# A minibinder on the strands of an HNH endonuclease

The surface this binder covers is a stretch of strands and loops on an HNH endonuclease from Enterobacteriaceae, together with the tail at the start of the target's chain. The binder has 81 residues, arranged as four strands and a helix.

Target sequence: MSKSYNSIPYSLVEKLFVIDSSSKTGIAWKKNARPAGTVLPSGYCQVRVPSSDKNLFVHTHRIVWMLAKKKDIPDKSYHVDHLDFDRTNNRPENLRLIKRYWNISRRQDKKSDGLPSNIYKKADGSFFAQFSFEGKGYRHDDESVQKCQEWLYKKRAEVIGIMEEL

Starting binder: EPGSEVVAEGPPEDLAGEDEETFIFIVRERDDDEVTYYPMIEIVNRDDDGGETYVAQADSLEDALAAIPDLAEFARRERAR

Computed backbone of the complex, before any changes:
């Protein structure tokens, strides 16, 4: 019994697989061009990678990202995200490498004034949302709390979730 | 070339937190005349891509089904560390 890990090098995946957007998993075997892997009940796609470790199973969207960028995923703190939230859509354009910031995507606690975290009321009755990441500040002003919340969600995902230039 | 197929799905175990989903299933891998069964438990975050996968090996579907309780206990121990 083992825990499967995503520590597979680009040098191995480029020898075994090619990107194939016509396959269900987004990849095919390089040797014979046949679709590789299977769709799991979770919606993630998975392939067993031939190696000395028989229990080496890798999500195929991570393989697609590595093939598209021609580089390793740096370490286990990095994830490959599906931009459209469809775990079966493994087209390279739908994939981003991210390092998640834990307090952004899970929940928002309300402040004492009843407003969501990172949303503030201005003197004229309108609102703004703001946050900082890696020394840069980001702000959006709006008449609506809901529009501030929508901006905050999208902007956090854009700023903190995108590390693809690595 | 290996063929890969999910051949069974089970009800979720109580292994996951509030923001997580648990999937239990068996994958059959074919390589020439060799067939191997991999009972698996996948725990994924609802809001996040990626997750944890726990796997065992068996020579038959019956043995793979029988391995699931031990695999669930292994997953509980690994998550508690």
């Amino acid at each position: 019994m083992s825990k499967s890990y995503n520590s597979i090098p680009y040098s191995l995946v480029e020898k075994l697989f090619v990107i194939d957007s016509s396959s269900k998993t987004g990849i095919a075997w390089k040797k014979n061009a046949r679709p590789a892997g299977t769709v799991l009940p979770s919606g993630y796609c998975q392939v067993r990678v031939p190696s000395s470790d028989k229990n080496l199973f890798v999500h195929t969207h991570r393989i697609v990202w590595m093939l598209a960028k021609k580089k390793d995923i740096p370490d286990k703190s990095y994830h490959v995200d599906h931009l459209d939230f469809d775990r079966t859509n493994n087209r390279p354009e739908n994939l981003r490498l991210i390092k998640r910031y834990w307090n952004i995507s899970r929940r928002q606690d309300k402040k004492s004034d009843g407003l969501p975290s990172n949303i503030y009321k201005k003197a004229d009755g309108s609102f703004f949302a703001q946050f900082s990441f890696e020394g840069k500040g980001y702000r959006h002003d709006d008449e609506s709390v809901q529009k501030c919340q929508e901006w905050l969600y999208k902007k956090r995902a854009e700023v903190i979730g995108i590390m693809e230039e690595l | 070339e290996p063929g890969s197929e999910v051949v069974a799905e089970g009800p979720p175990e109580d292994l996951a937190g509030e923001d997580e989903e648990t999937f239990i299933f068996i994958v059959r891998e074919r390589d020439d005349d060799e067939v191997t069964y991999y009972p698996m438990i996948e725990i994924v975050n609802r809001d996040d891509d990626g997750g944890e996968t726990y796997v065992a090996q068996a020579d038959s579907l019956e043995d793979a089904l029988a391995a699931i309780p031990d695999l669930a206990e292994f997953a509980r121990r690994e998550r508690a560390r």

All structures and effects on binding here are computed, not measured. Every mutation is in the binder, and each mutant is built from and compared with the reference, the best design so far.

## The sheet and its neighbouring loop

What follows from glutamate 9 to tryptophan, methionine 40 to glutamine, glycine 50 to phenylalanine and phenylalanine 74 to valine?

Prediction: The modelled interface deteriorates sharply. All four original residues touch the target, but the mutant has no reliable placement, so the cause is unclear.

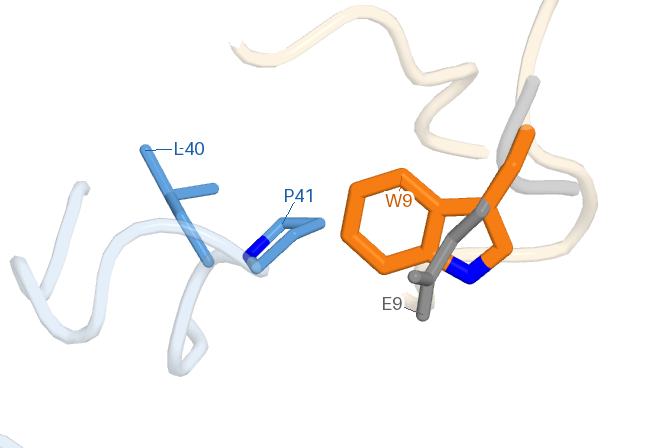
Glutamate 9 to tryptophan, overlaid on the earlier pose by target Leu40 and Pro41, with the old side chain gray, the new orange and the target blue. Throughout, dashed lines are the polar contacts of just the one model drawn; some don't hold up in repeat predictions, and the text doesn't count them.

What about phenylalanine 23 to leucine, glutamate 34 to aspartate, glutamate 42 to serine and valine 44 to proline?

Prediction: The modelled interface deteriorates. The binder shifts, its Ser42 lacks glutamate's hydrogen bonds to target Ser42 and His59, and Pro44 loses target Tyr44. Serine is probably too short, and proline suits strands poorly.

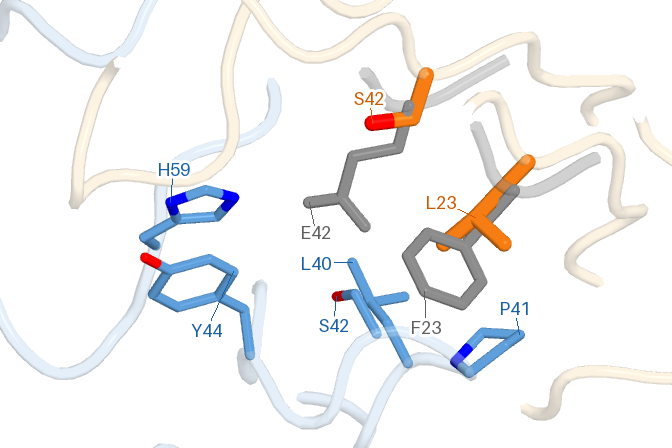
Phenylalanine 23 to leucine and glutamate 42 to serine, near target Pro41, Ser42 and His59.

How do aspartate 49 to proline, glycine 50 to aspartate and phenylalanine 74 to glutamate fare?

Prediction: Together they improve the modelled interface and become the reference. Pro49 rests against target Tyr44 and His79, giving up hydrogen bonds but removing a negative charge beside target Asp81. Asp50 forms a salt bridge with target Arg62. Either could help.

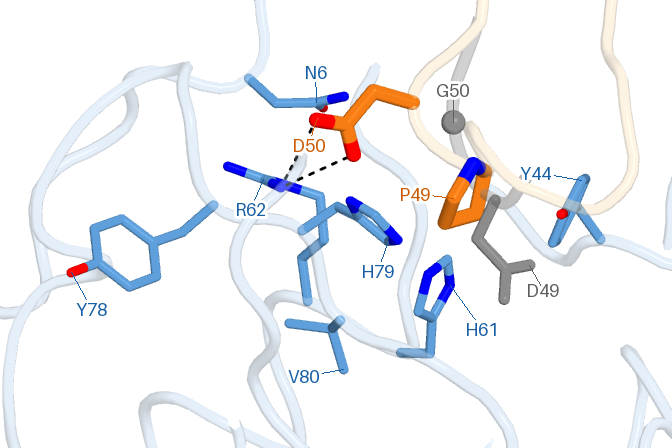
Aspartate 49 to proline and glycine 50 to aspartate, near target Tyr44, Arg62 and His79.

## The target's tail and the Leu40–Pro41 patch

What comes of valine 55 to glutamate, aspartate 70 to alanine, leucine 71 to phenylalanine and glutamate 74 to aspartate?

Prediction: This mutant's modelled interface deteriorates. Glu55 keeps the backbone pairing with target Ser2 but places a charge against target Phe57, where valine may fit better. Positions 71 and 74 still touch target Met1.

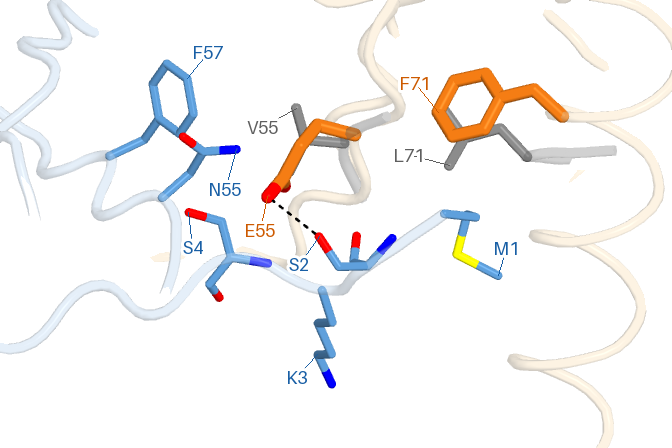
Valine 55 to glutamate and leucine 71 to phenylalanine, near target Met1, Ser2 and Phe57.

And serine 4 to valine, methionine 40 to tyrosine, aspartate 47 to leucine and aspartate 48 to asparagine?

Prediction: A large deterioration of the modelled interface follows. Tyr40 adds a hydrogen bond to target Gln46, but neutral Asn48 loses the salt bridge to target Arg100 and hardly packs there. Binder Val6 also leaves target Leu40.

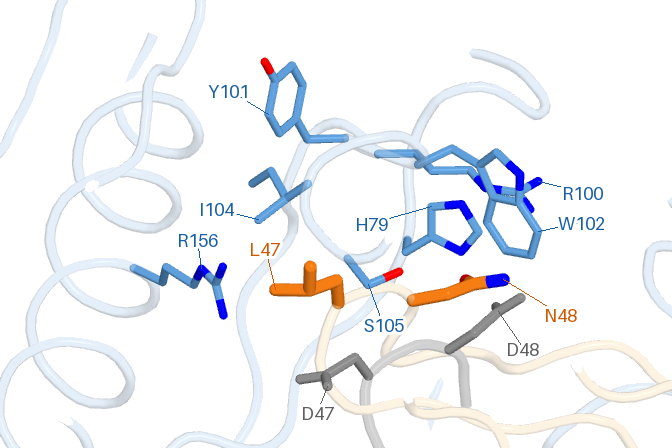
Aspartate 47 to leucine and aspartate 48 to asparagine, near target His79 and Arg100.

What happens with glutamate 5 to leucine, phenylalanine 23 to methionine and threonine 53 to valine?

Prediction: The modelled interface deteriorates greatly. Val53 loses threonine's backbone pairing with target Ser4, and Met23 keeps target Pro41 but not Ser42. Binder Val6 leaves target Leu40 and Pro41, suggesting a loosened sheet.

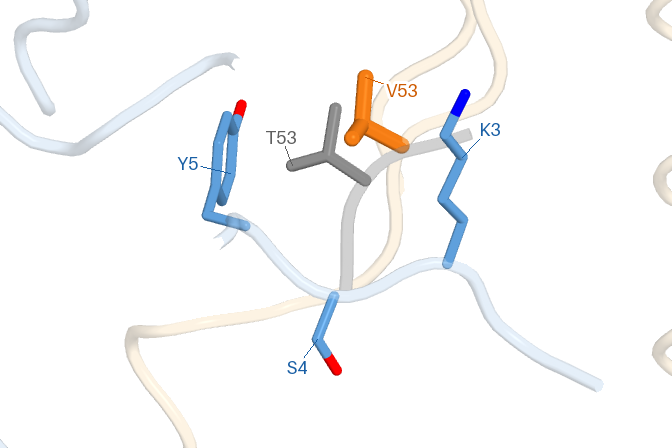
Threonine 53 to valine, beside target Lys3, Ser4 and Tyr5.

What is the effect of aspartate 19 to serine with phenylalanine 25 to leucine?

Prediction: The pair makes the modelled interface deteriorate. Position 19 remains peripheral, while Leu25 reaches only target Pro41, where the phenyl ring also covers Leu40. Binder Val6 loses both, so a nonpolar cluster seems weakened.

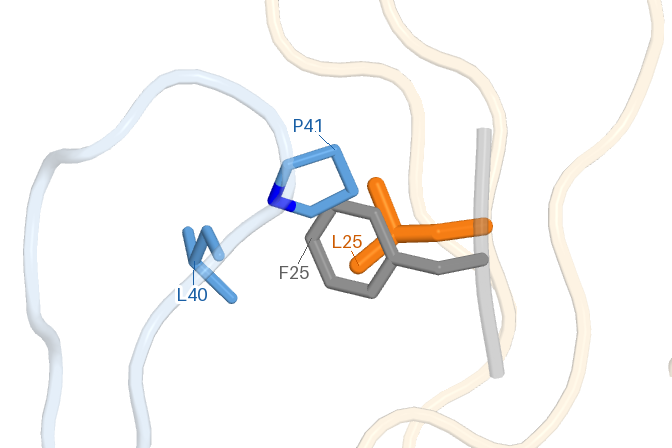
Phenylalanine 25 to leucine, beside target Leu40 and Pro41.

And phenylalanine 25 to tryptophan with glutamate 74 to alanine?

Prediction: Here the modelled interface deteriorates steeply. Trp25 covers target Leu40 and Pro41, but binder Val6 loses Leu40, perhaps crowded by the larger ring. Ala74 only grazes target Met1.

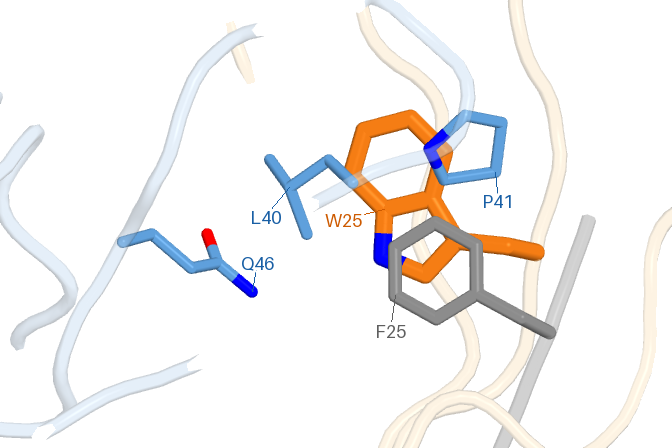
Phenylalanine 25 to tryptophan, beside target Leu40, Pro41 and Gln46.

## Around target Arg48 and His79

What results from glutamate 29 to glutamine, glutamate 42 to aspartate, proline 49 to aspartate and glutamine 57 to arginine?

Prediction: The modelled interface deteriorates severely, with no dependable pose. Shortening Glu42 might break its hydrogen bonds, and Asp49 might again face target Asp81, but both are conjecture.

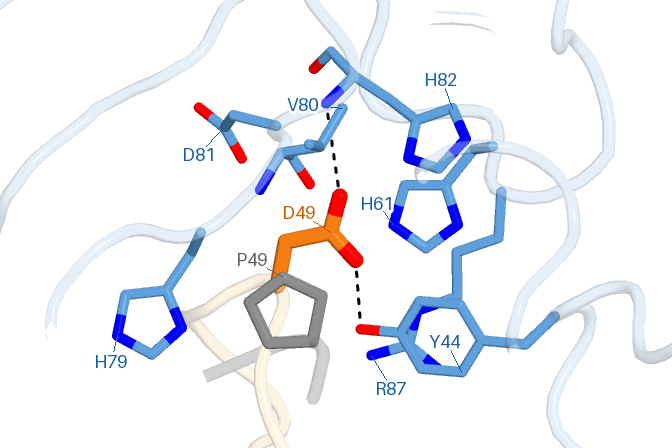
Proline 49 to aspartate, near target Tyr44, His79 and Asp81.

How about serine 4 to glutamate, glutamate 9 to valine, glutamate 29 to aspartate and glycine 51 to serine?

Prediction: The modelled interface improves, making this mutant the reference. Glu4 extends to target Val47 and Arg48, hydrogen bonding to the latter's backbone, while Asp29 turns simple packing against Arg48 into a salt bridge. The two acids plausibly suit this basic site. Val9 and Ser51 make only faint contact.

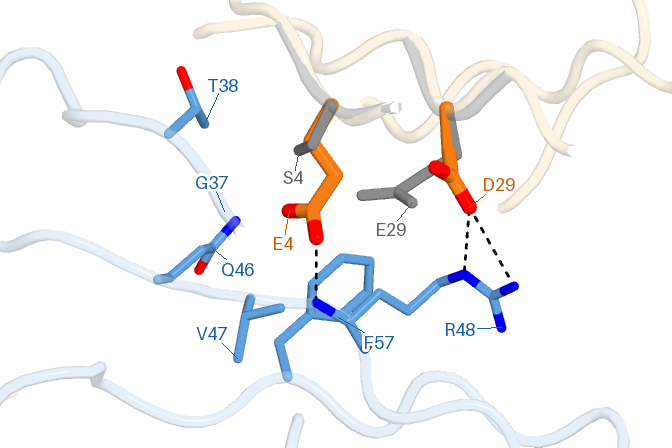
Serine 4 to glutamate and glutamate 29 to aspartate near target Val47 and Arg48, with the old binder overlaid on the new pose.

What do glutamate 21 to leucine, phenylalanine 25 to glutamine, aspartate 48 to histidine and glutamate 73 to serine do?

Prediction: They bring a major deterioration of the modelled interface. Polar Gln25 loses target Leu40, likely weakening the nonpolar cluster. His48 hydrogen bonds to the backbone of target Trp102, but the pose shifts and packing on the target's tail thins.

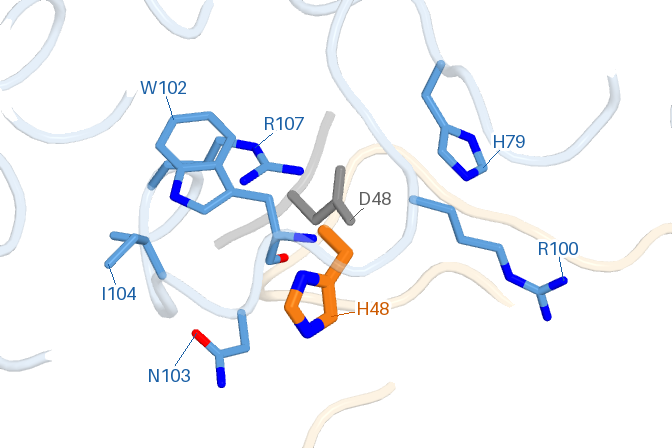
Aspartate 48 to histidine, near target His79, Arg100 and Trp102.

## The rim of the interface

What happens with valine 7 to lysine, glutamate 13 to proline and arginine 76 to lysine?

Prediction: The modelled interface deteriorates markedly. The binder sits differently, yet none of these positions steadily touches the target before or after, so their contacts offer no explanation.

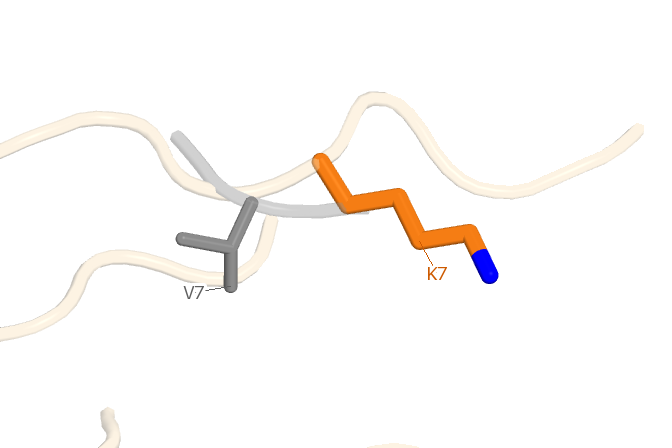
Valine 7 to lysine, with the old binder overlaid on the new pose and no target residue close enough to draw.

And valine 7 to glutamine, proline 11 to tryptophan, phenylalanine 23 to asparagine and aspartate 48 to tyrosine?

Prediction: The deterioration of the modelled interface is large. No trustworthy pose emerges, so losing the ring that lies on target Pro41 and Ser42 is only one possible cause.

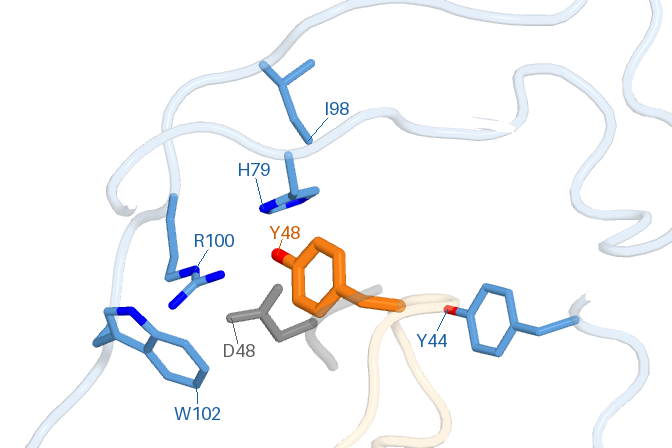
Aspartate 48 to tyrosine, overlaid on the earlier pose near target His79, Arg100 and Trp102.

What comes of glutamate 5 to arginine, asparagine 45 to aspartate, leucine 61 to tyrosine and glutamate 74 to lysine?

Prediction: The modelled interface holds about level, and the reference stays. Binder Asp45 and Asp19 gain salt bridges to target Arg106 and Lys110 respectively, while Lys74 scarcely reaches target Met1. Gains and losses may cancel.

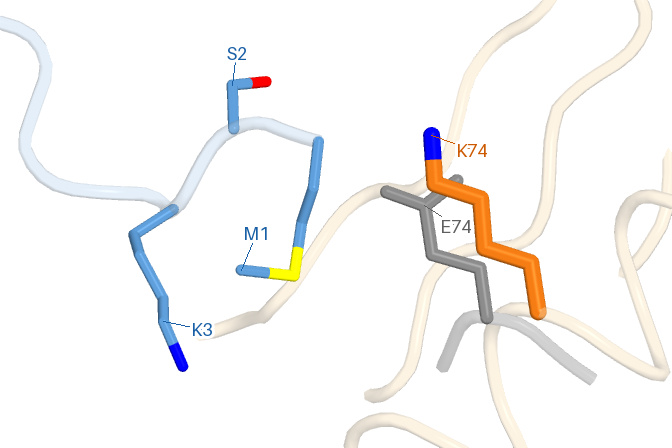
Glutamate 74 to lysine, beside target Met1, Ser2 and Lys3.

## Target Pro41 and the His79–Arg100 patch

How does phenylalanine 23 to tyrosine with aspartate 48 to isoleucine fare?

Prediction: With this pair the modelled interface improves, and the mutant becomes the reference. Tyr23 preserves the ring's contacts with target Pro41 and Ser42. Ile48 packs against target His79 and Arg100, which aspartate only brushes in the previous reference. Nonpolar contact with the histidine ring and arginine stem may help, though neither mutation is tested alone.

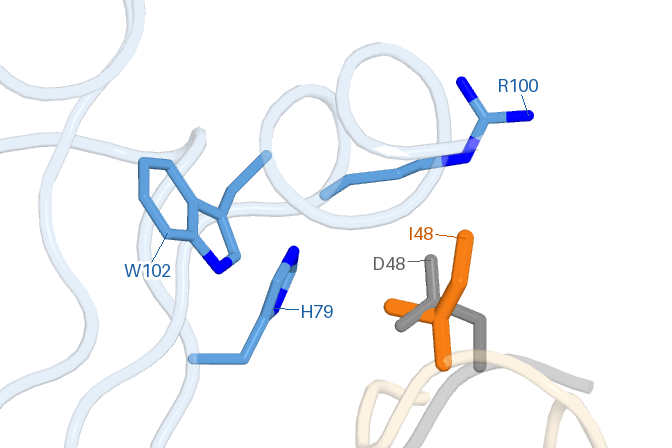
Aspartate 48 to isoleucine, beside target His79, Arg100 and Trp102.

What about tyrosine 38 to isoleucine, isoleucine 48 to aspartate, proline 49 to tyrosine and glutamate 74 to alanine?

Prediction: The modelled interface deteriorates heavily. Asp48 forms a salt bridge with target Arg100, but Tyr49 loses proline's close fit against target His79, Val80, Asp81 and Ile98, perhaps through bulk. Ile38 and Ala74 cannot make their predecessors' side-chain hydrogen bonds, and the bonds to target Arg48 and Ser2 disappear.

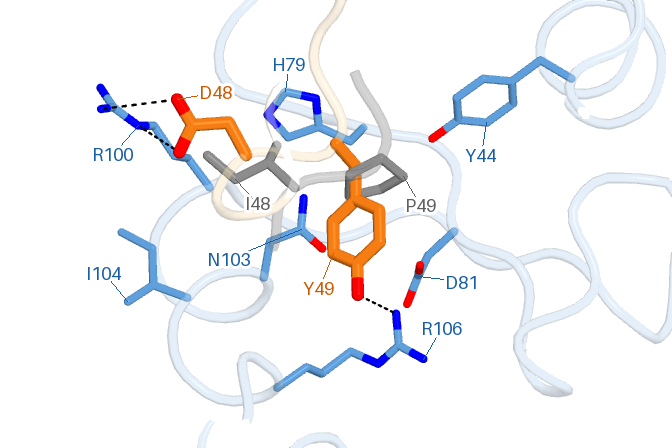
Proline 49 to tyrosine and isoleucine 48 to aspartate, near target His79, Asp81 and Arg100.

What follows from glutamate 21 to proline, tyrosine 23 to phenylalanine and phenylalanine 25 to tryptophan?

Prediction: Again the modelled interface deteriorates sharply. Pro21 loses the salt bridge to target Arg87. Both rings keep their partners, but binder Val6 leaves target Leu40 and Pro41, echoing the earlier Trp25 mutant.

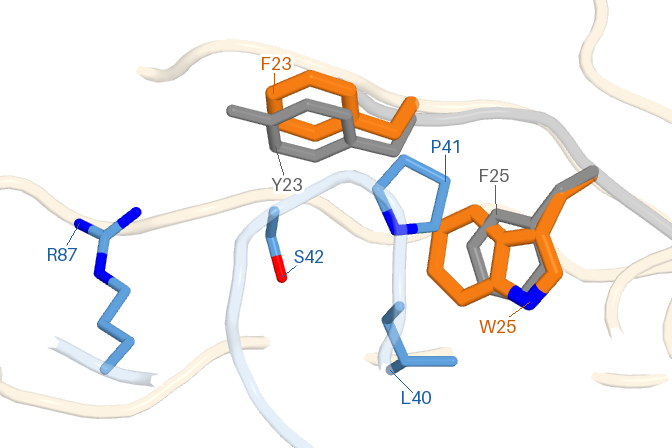
Tyrosine 23 to phenylalanine and phenylalanine 25 to tryptophan, near target Leu40, Pro41 and Ser42.

## What the target wants

The best design is the reference that introduces Tyr23 and Ile48. Its modelled interface is confidently placed and greatly improved over the start.

Final binder: EPGEEVVAVGPPEDLAGEDEETYIFIVRDRDDDEVTYYPMIEIVNRDIPDSETYVAQADSLEDALAAIPDLAEEARRERAR

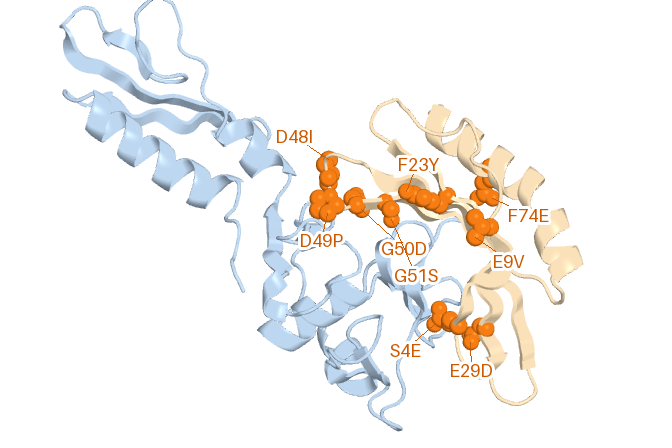
The final complex, with the target pale blue, the binder pale orange and side chains that differ from the start as orange spheres.

The predictions favor covering target Leu40, Pro41 and Ser42 with binder Val6, Phe25 and an aromatic ring at 23. They favor Glu4, Asp29 and Tyr38 around target Arg48, and compact nonpolar Ile48 and Pro49 around target His79. The best design also keeps Glu42 hydrogen bonded to target Ser42 and His59, Glu21 paired with target Arg87, and Met40 and Val55 against target Phe57. The backbones of binder Thr53 and Val55 pair with the target's tail, where Glu74 adds a hydrogen bond.

Because the mutations come in groups, the cautions are inferences. The predictions disfavor smaller, larger or polar replacements for binder Phe25, shortening Glu42, aspartate or tyrosine at 49, and proline at strand positions 21 and 44. A new salt bridge is a poor guide when the surrounding packing is lost.